# Side-chain edits in a nanobody directed at a bacterial toxin-antitoxin protein

The target was the bacterial cytotoxic translational repressor of a toxin-antitoxin stability system.

Target sequence: MSYEVKIKKKVARRLKKLPVNVQKLLFLLIEDLKADGPIQKSWSNFSPLGDDIFHCHLNYRYVACWTHRQGEIEIEVYYVGSREKAPY

Starting nanobody (VHH), numbered sequentially rather than by an antibody scheme: QLQLVESGGGLVQAGGSLRLSCTASGRVLVAGWFRQGPGKEREFVASIDLVEDRTYYADSVKGRFTISRDNAKNTLYLQMNSLKSEDTAVYYCAKFMPGDNPEFLTDARYVDVWGKGTRVTVSS

In silico complex, binder last:
Amino acid sequence: MSYEVKIKKKVARRLKKLPVNVQKLLFLLIEDLKADGPIQKSWSNFSPLGDDIFHCHLNYRYVACWTHRQGEIEIEVYYVGSREKAPY
Amino acid sequence: QLQLVESGGGLVQAGGSLRLSCTASGRVLVAGWFRQGPGKEREFVASIDLVEDRTYYADSVKGRFTISRDNAKNTLYLQMNSLKSEDTAVYYCAKFMPGDNPEFLTDARYVDVWGKGTRVTVSS
Repeated sequence: MSYEVKIKKKVARRLKKLPVNVQKLLFLLIEDLKADGPIQKSWSNFSPLGDDIFHCHLNYRYVACWTHRQGEIEIEVYYVGSREKAPY
Repeated sequence: QLQLVESGGGLVQAGGSLRLSCTASGRVLVAGWFRQGPGKEREFVASIDLVEDRTYYADSVKGRFTISRDNAKNTLYLQMNSLKSEDTAVYYCAKFMPGDNPEFLTDARYVDVWGKGTRVTVSS
């Protein structure tokens, strides 16, 4: 069963401002989210941040955060940015 | 829990060849091989960064070893040719967190996940 991945509008607007290697990493993460769902144990430092909220590190400086409600196919990426400014 | 499982080790005569494989239970983008000989520290052998399209080799193996990957199978390979007795070691597959600095890709301290290792013995 595949999932649908949405990117929050604010994140989508900032994508082009991310380093090119971070953009590549994000697109690969999105492929994995679509295929395997919200639990991404192969991605570095993957952990839940709370109910229905997840994150991983894309590299040493950048993280991605997403939401998924149990039983639904939709996953939303709501943050891609520096660890220092992450909303957690 | 990403798992890395090495295979392909064994006994080989000097001048011979072996191909090591490392199968991952999930996506691995930046990976490599380290080795630990008897009484020695674990040392870098080779790495491949599929995000930046770069490969790195230790000077001692350049021209003899080749690192490669099959994306469809989540499998990393190390082709080892012209083997010497000093190549005798336990070879470890390693996954790195992607980084901005090439030095991260040759340094064991930046390895995120280690495999269990496979033994290579090169007899004279």

All structures and binding effects described here were predicted by computation, not measured.

## Glutamate in place of Asp112

The first candidate had glutamate in place of binder Asp112, which hydrogen-bonded to Ser44 in a target loop. It behaved in the predictions as a greatly improved binder and became the parent, the design on which further edits were made.

Glu112 kept the bond to Ser44. Elsewhere, binder Leu29 gained packing on target Trp43, and binder Leu50 and Glu52 formed hydrogen bonds to target Lys24 and Asn21, respectively, while binder Tyr110 lost its packing on target Tyr60. The longer side chain may have preserved its bond while letting the nanobody settle more favorably.

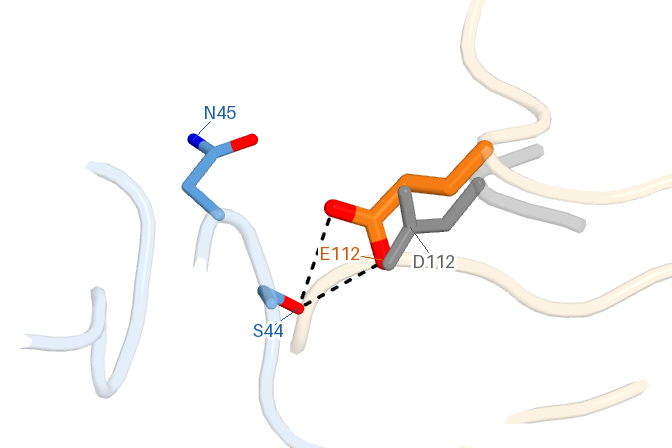
Glutamate (orange) in place of Asp112 (gray), with target Ser44 and Asn45 (blue). Here and below, any dashes link polar atoms that lie close in one sampled model; only those that persist from model to model count as bonds in the text.

## Asparagine in place of Gly26

Binder Gly26 only grazed target Ser42. Asparagine in its place tended to worsen predicted binding severely, and the parent was kept.

Asn26 packed against Ser42 and hydrogen-bonded to it, and binder Asp100 gained a salt bridge to target Arg61. However, the adjacent binder Arg27 lost its salt bridge to target Glu31 and its packing on Asp32. Glycine may have allowed a backbone shape that positioned Arg27 well.

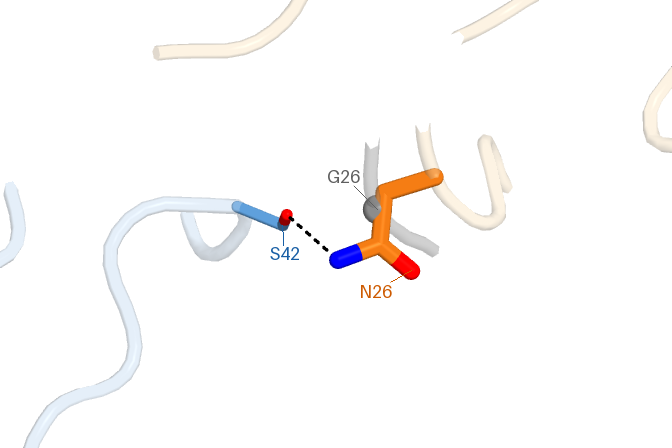
Asparagine in place of Gly26, with target Ser42.

## Tryptophan in place of Val51

Binder Val51 lay against the target's helical residues Asn21 and Leu25 and made a backbone hydrogen bond to Lys24. With tryptophan in its place, the nanobody was predicted to bind far less avidly, and the edit was dropped.

No reliable bound arrangement emerged. The indole ring was probably too bulky for a position so close to the helix.

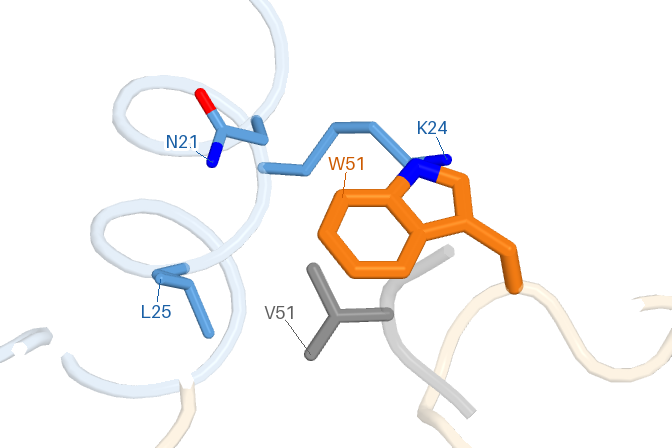
Tryptophan in place of Val51, with target Asn21, Lys24 and Leu25.

## Histidine in place of Pro98

This candidate carried histidine in place of binder Pro98, which rested on target Leu25. It was modelled as a severely compromised binder and was not retained.

His98 lay instead against target His57, Asn59 and Tyr60, hydrogen-bonding to the Asn59 backbone. Binder Leu50 and Val51 lost their backbone hydrogen bonds to target Lys24, and binder Met97 left target Asn59. Proline's compact, rigid ring may have held the loop in a shape that suited both patches.

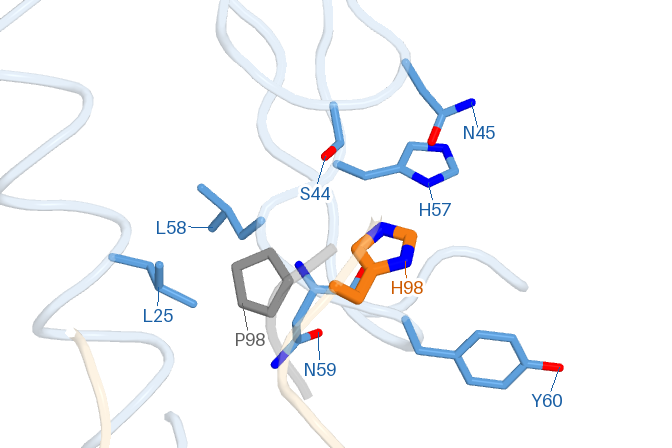
Histidine in place of Pro98, with target residues including Leu25, His57, Asn59 and Tyr60.

## Serine in place of Gly26

Serine was put in place of binder Gly26, at the fringe of target Ser42. The edit tended to weaken computed binding sharply, so glycine stayed.

Ser26 scarcely reached Ser42. Binder Gln1 and Tyr110 gained packing on target Lys41 and Tyr60, respectively, but binder Leu2 left target Ser42, and binder Arg27 again lost its bridge to target Glu31 and its packing on Asp32. The recurrence with so small a side chain supported a role for glycine's backbone freedom.

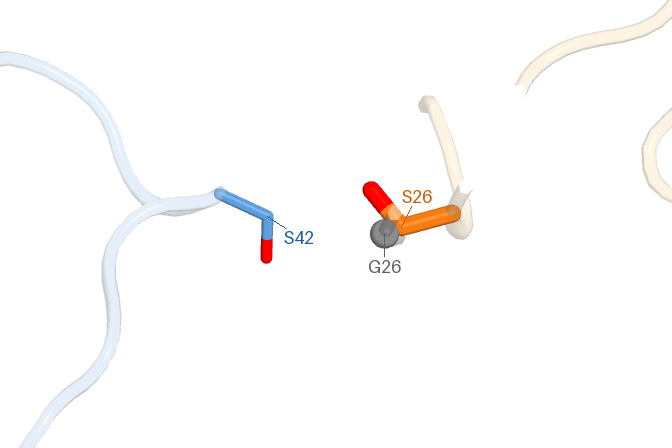
Serine in place of Gly26, with target Ser42.

## Leucine in place of Phe104

Binder Phe104 packed against Tyr60 in a target loop. With leucine in its place, the nanobody was expected to bind more avidly, and this candidate became the parent.

Leu104 also met Tyr60, and nothing changed elsewhere, so the contacts did not explain the gain. A smaller aliphatic group may simply have fitted the tyrosine ring more comfortably.

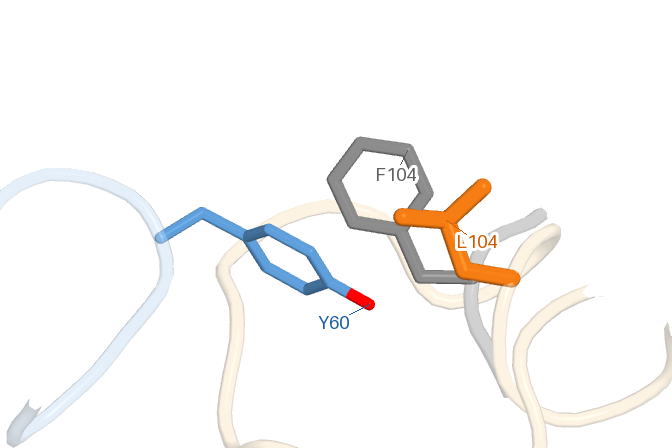
Leucine in place of Phe104, with target Tyr60.

## Aspartate in place of Gly99

Binder Gly99 made only glancing contact with target Asn59 and Tyr60. The candidate with aspartate in its place behaved as a compromised binder in the predictions and was set aside.

Asp99 packed against Tyr60, but binder Arg27 came away from target Trp43, and binder Val51 from target Asn21. Partly burying a carboxylate against an aromatic ring may have cost more than the added packing returned.

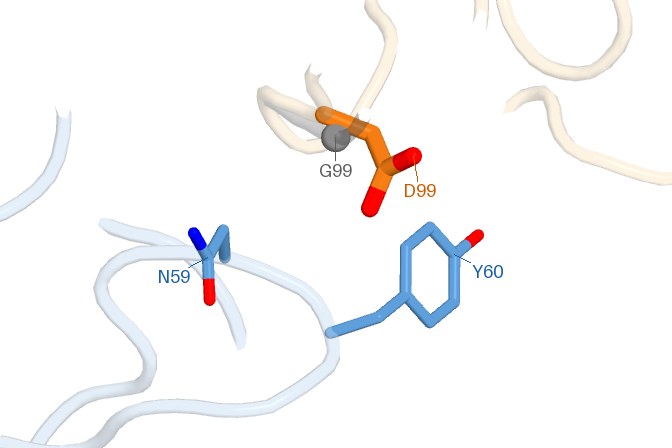
Aspartate in place of Gly99, with target Asn59 and Tyr60.

## Tyrosine in place of Met97

Binder Met97 nestled among target Ser44, Asn59 and Tyr60. Tyrosine in its place tended to worsen modelled binding greatly, and the parent stood.

Tyr97 kept those contacts and added packing and a hydrogen bond with target His57, while binder Tyr110 met target Tyr60. Yet binder Glu52 and Lys95 lost their respective hydrogen bonds to target Asn21 and Ser44, and binder Pro98 left target Leu25. The rigid ring probably gained local contacts by displacing the surrounding interface.

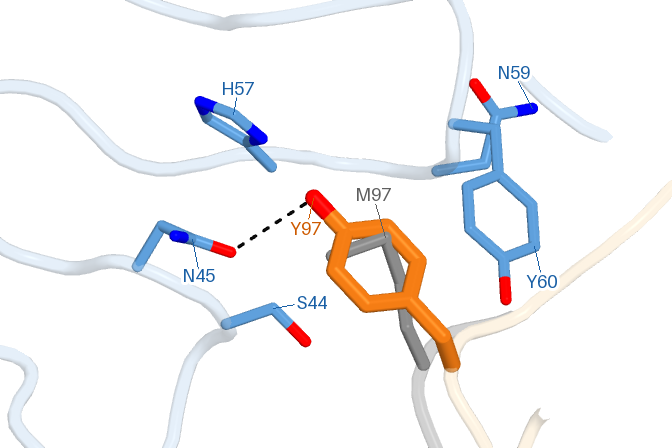
Tyrosine in place of Met97, with target Ser44, Asn45, His57, Asn59 and Tyr60.

## Leucine in place of Pro98

Leucine was tried in place of binder Pro98, which contacted target Leu25. With this edit, the nanobody was predicted to bind much less avidly, so proline was kept.

The candidate could not be placed on the target with confidence. Since both leucine and histidine fared poorly, proline's shape and backbone restraint seemed to matter more than hydrophobicity alone.

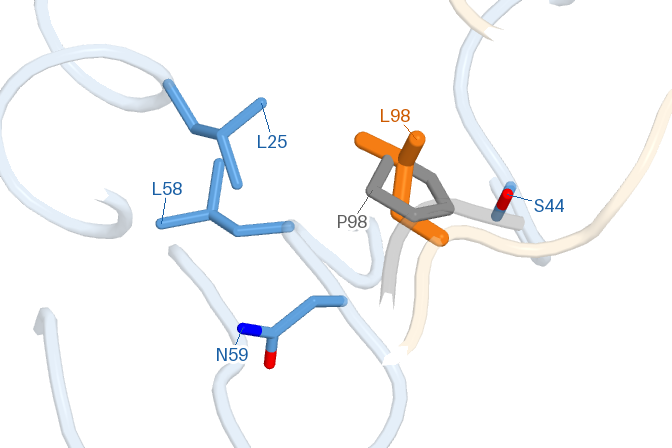
Leucine in place of Pro98, with target Leu25, Ser44, Leu58 and Asn59.

## Tryptophan in place of Leu29

Binder Leu29 sat against target Leu28 and Trp43. The candidate with tryptophan in its place was computed to be a much poorer binder and was discarded.

Trp29 touched the same residues, and gains elsewhere included a salt bridge from binder Glu52 to target Lys24. However, binder Arg27 lost its packing on target Leu28 and Trp43, and binder Val51 left target Asn21. The larger ring likely crowded Arg27 off a shared hydrophobic patch.

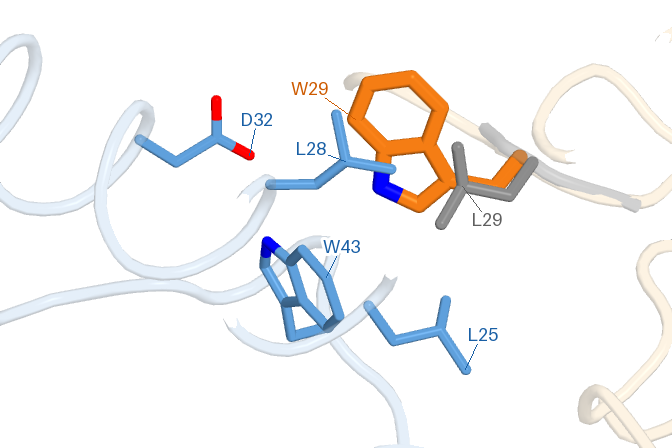
Tryptophan in place of Leu29, with target Leu25, Leu28, Asp32 and Trp43.

## Glycine in place of Tyr110

In the parent, binder Tyr110 only brushed target Tyr60. Glycine in its place tended to weaken predicted binding and was not carried forward.

Gly110 was similarly peripheral, and the unchanged contacts offered no explanation. Tyrosine may have supported the binder's own loop, which glycine would leave more mobile.

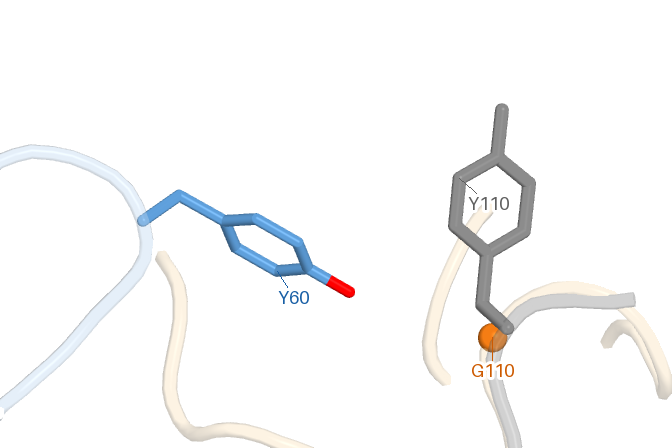
Glycine in place of Tyr110, with target Tyr60.

## Tyrosine in place of Arg27, leucine in place of Met97 and methionine in place of Gly99

This candidate combined tyrosine, leucine and methionine in place of binder Arg27, Met97 and Gly99, respectively. Arg27 had packed against target Leu28, Asp32 and Trp43 and formed a salt bridge with Asp32. Met97 had contacted target Ser44, Asn59 and Tyr60, and Gly99 had skimmed Asn59 and Tyr60. With these edits, the nanobody was expected to bind far less avidly, and none was kept.

No dependable complex was obtained, and this candidate alone could not assign the loss to any one edit.

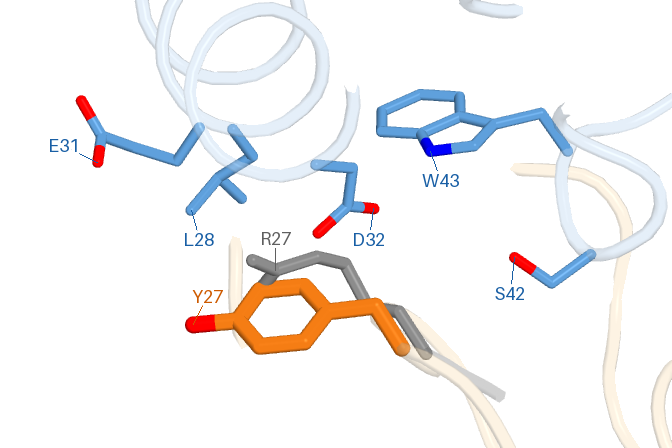
Tyrosine in place of Arg27 in the combined candidate, with target Leu28, Glu31, Asp32, Ser42 and Trp43.

## Tyrosine in place of Arg27 alone

Here the only edit was tyrosine in place of binder Arg27, which paired with target Asp32 and lay across Leu28 and Trp43. The candidate behaved as a severely compromised binder in the predictions and was dropped.

Its placement was again uncertain. This edit was thus sufficient for a large loss, probably because tyrosine offered no positive charge to the acidic side of the target helix.

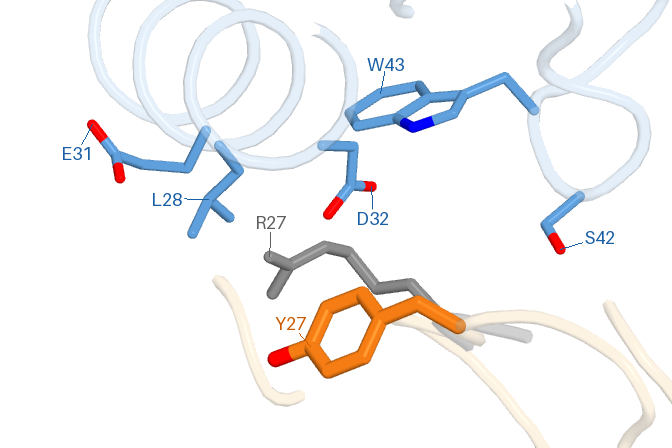
Tyrosine in place of Arg27 alone, with target Leu28, Glu31, Asp32, Ser42 and Trp43.

## Glutamine in place of Arg27

Glutamine was next put in place of binder Arg27, the salt-bridge partner of target Asp32. The edit tended to worsen computed binding drastically, and arginine remained.

No trustworthy binding geometry was found. A flexible, polar side chain was apparently not enough without arginine's charge and reach.

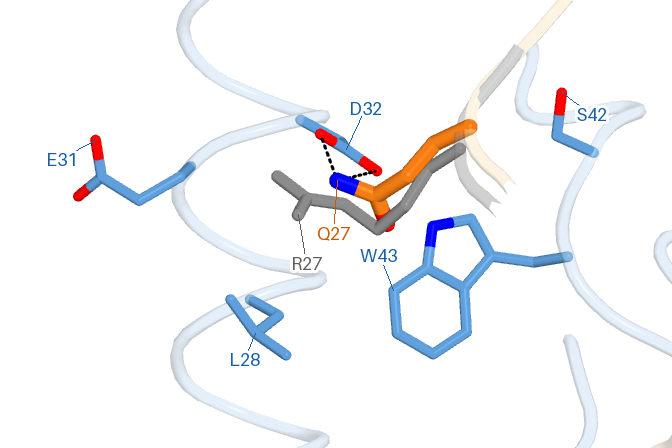
Glutamine in place of Arg27, with target Leu28, Glu31, Asp32, Ser42 and Trp43.

## Isoleucine in place of Met97

With isoleucine in place of binder Met97, which touched target Ser44, Asn59 and Tyr60, the nanobody was predicted to bind far less avidly. Methionine was retained.

Ile97 met the same residues, and only the hydrogen bond from binder Glu52 to target Asn21 disappeared, so the contacts explained little of so large a loss. Taken with the tyrosine result, this suggested that the site suited a flexible, unbranched chain.

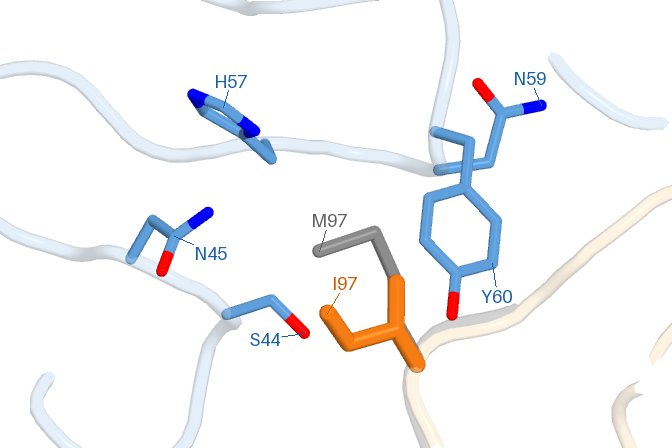
Isoleucine in place of Met97, with target Ser44, Asn45, His57, Asn59 and Tyr60.

## Isoleucine in place of Val51, serine in place of Gly99 and histidine in place of Leu105

This candidate had isoleucine, serine and histidine in place of binder Val51, Gly99 and Leu105, respectively. Val51 had packed against target Asn21 and Leu25, with a backbone hydrogen bond to Lys24. Gly99 had grazed target Asn59 and Tyr60, and Leu105 had made no lasting target contact. The candidate was modelled as an improved binder and became the parent.

Ile51 lay against target Asn21, Lys24 and Leu25 without the backbone bond, Ser99 rested on target Tyr60, and His105 found no consistent partner. Closer packing may have helped, but no single edit could be credited.

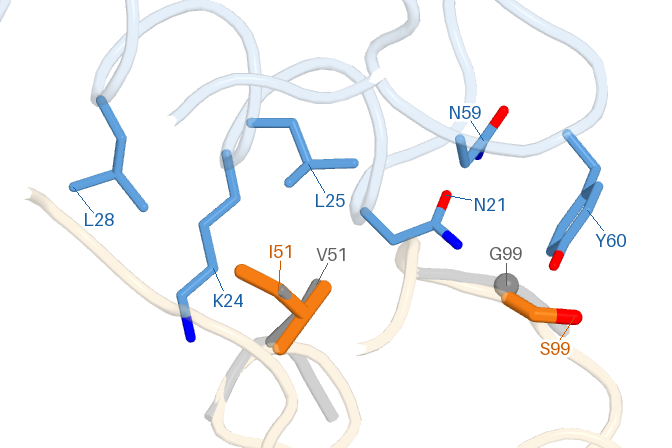
Isoleucine in place of Val51 and serine in place of Gly99, with target Asn21, Lys24, Leu25, Leu28, Asn59 and Tyr60.

## Valine in place of Ile51

Valine was restored in place of binder Ile51, which contacted target Asn21, Lys24 and Leu25. The edit tended to leave predicted binding about the same, and the parent kept isoleucine.

Val51 still packed against Asn21 and Leu25, and traded packing on Lys24 for the backbone hydrogen bond. The preceding gain therefore probably came from binder Ser99, His105 or both, which were not tested separately.

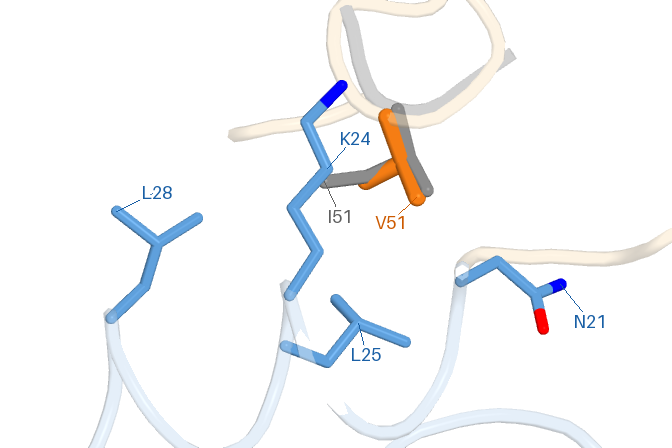
Valine in place of Ile51, with target Asn21, Lys24, Leu25 and Leu28.

## The retained edits and the target's preferences

The best design carried isoleucine in place of Val51, serine in place of Gly99, leucine in place of Phe104, histidine in place of Leu105 and glutamate in place of Asp112. It was predicted to bind far better than the starting nanobody, with a confidently modelled interface.

Final sequence: QLQLVESGGGLVQAGGSLRLSCTASGRVLVAGWFRQGPGKEREFVASIDLIEDRTYYADSVKGRFTISRDNAKNTLYLQMNSLKSEDTAVYYCAKFMPSDNPELHTDARYVEVWGKGTRVTVSS

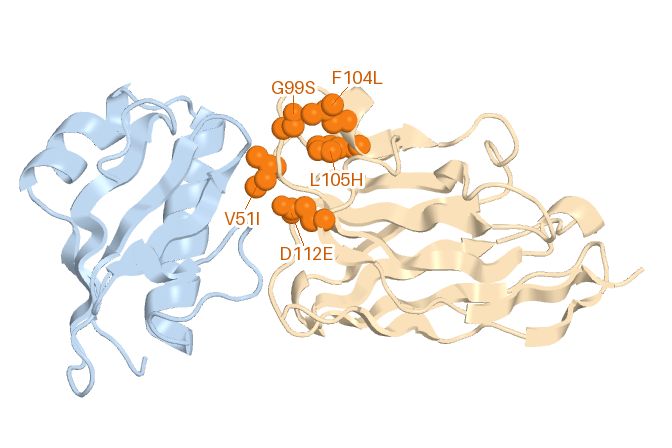
The whole final complex, with the target pale blue, the binder pale orange and side chains that differ from the start as orange spheres.

On the target's helical surface, the predictions favored a long, positively charged arginine at binder position 27, paired with target Glu31 and Asp32, and glycine just before it. They also favored moderate aliphatic side chains: leucine at 29 against target Leu28 and Trp43, and valine or isoleucine at 51 and proline at 98 against target Leu25.

Around target Tyr60, they favored flexible methionine at binder position 97 and leucine over phenylalanine at 104, and they accommodated a small, neutral serine at 99. Glutamate was preferred to aspartate at 112, where it joined binder Lys95 in hydrogen-bonding to target Ser44. Binder Glu52 and Asp100 bonded to target Asn21, and Asp100 also paired with target Arg61, although positions 52, 95 and 100 were never varied.

The predictions disfavored neutral replacements for binder Arg27, substitution of Gly26 or Pro98, tryptophan at 29 or 51, tyrosine or isoleucine at 97, aspartate at 99 and glycine at 110. Above all, they favored preserving the fit of the whole interface over adding a local contact at its expense.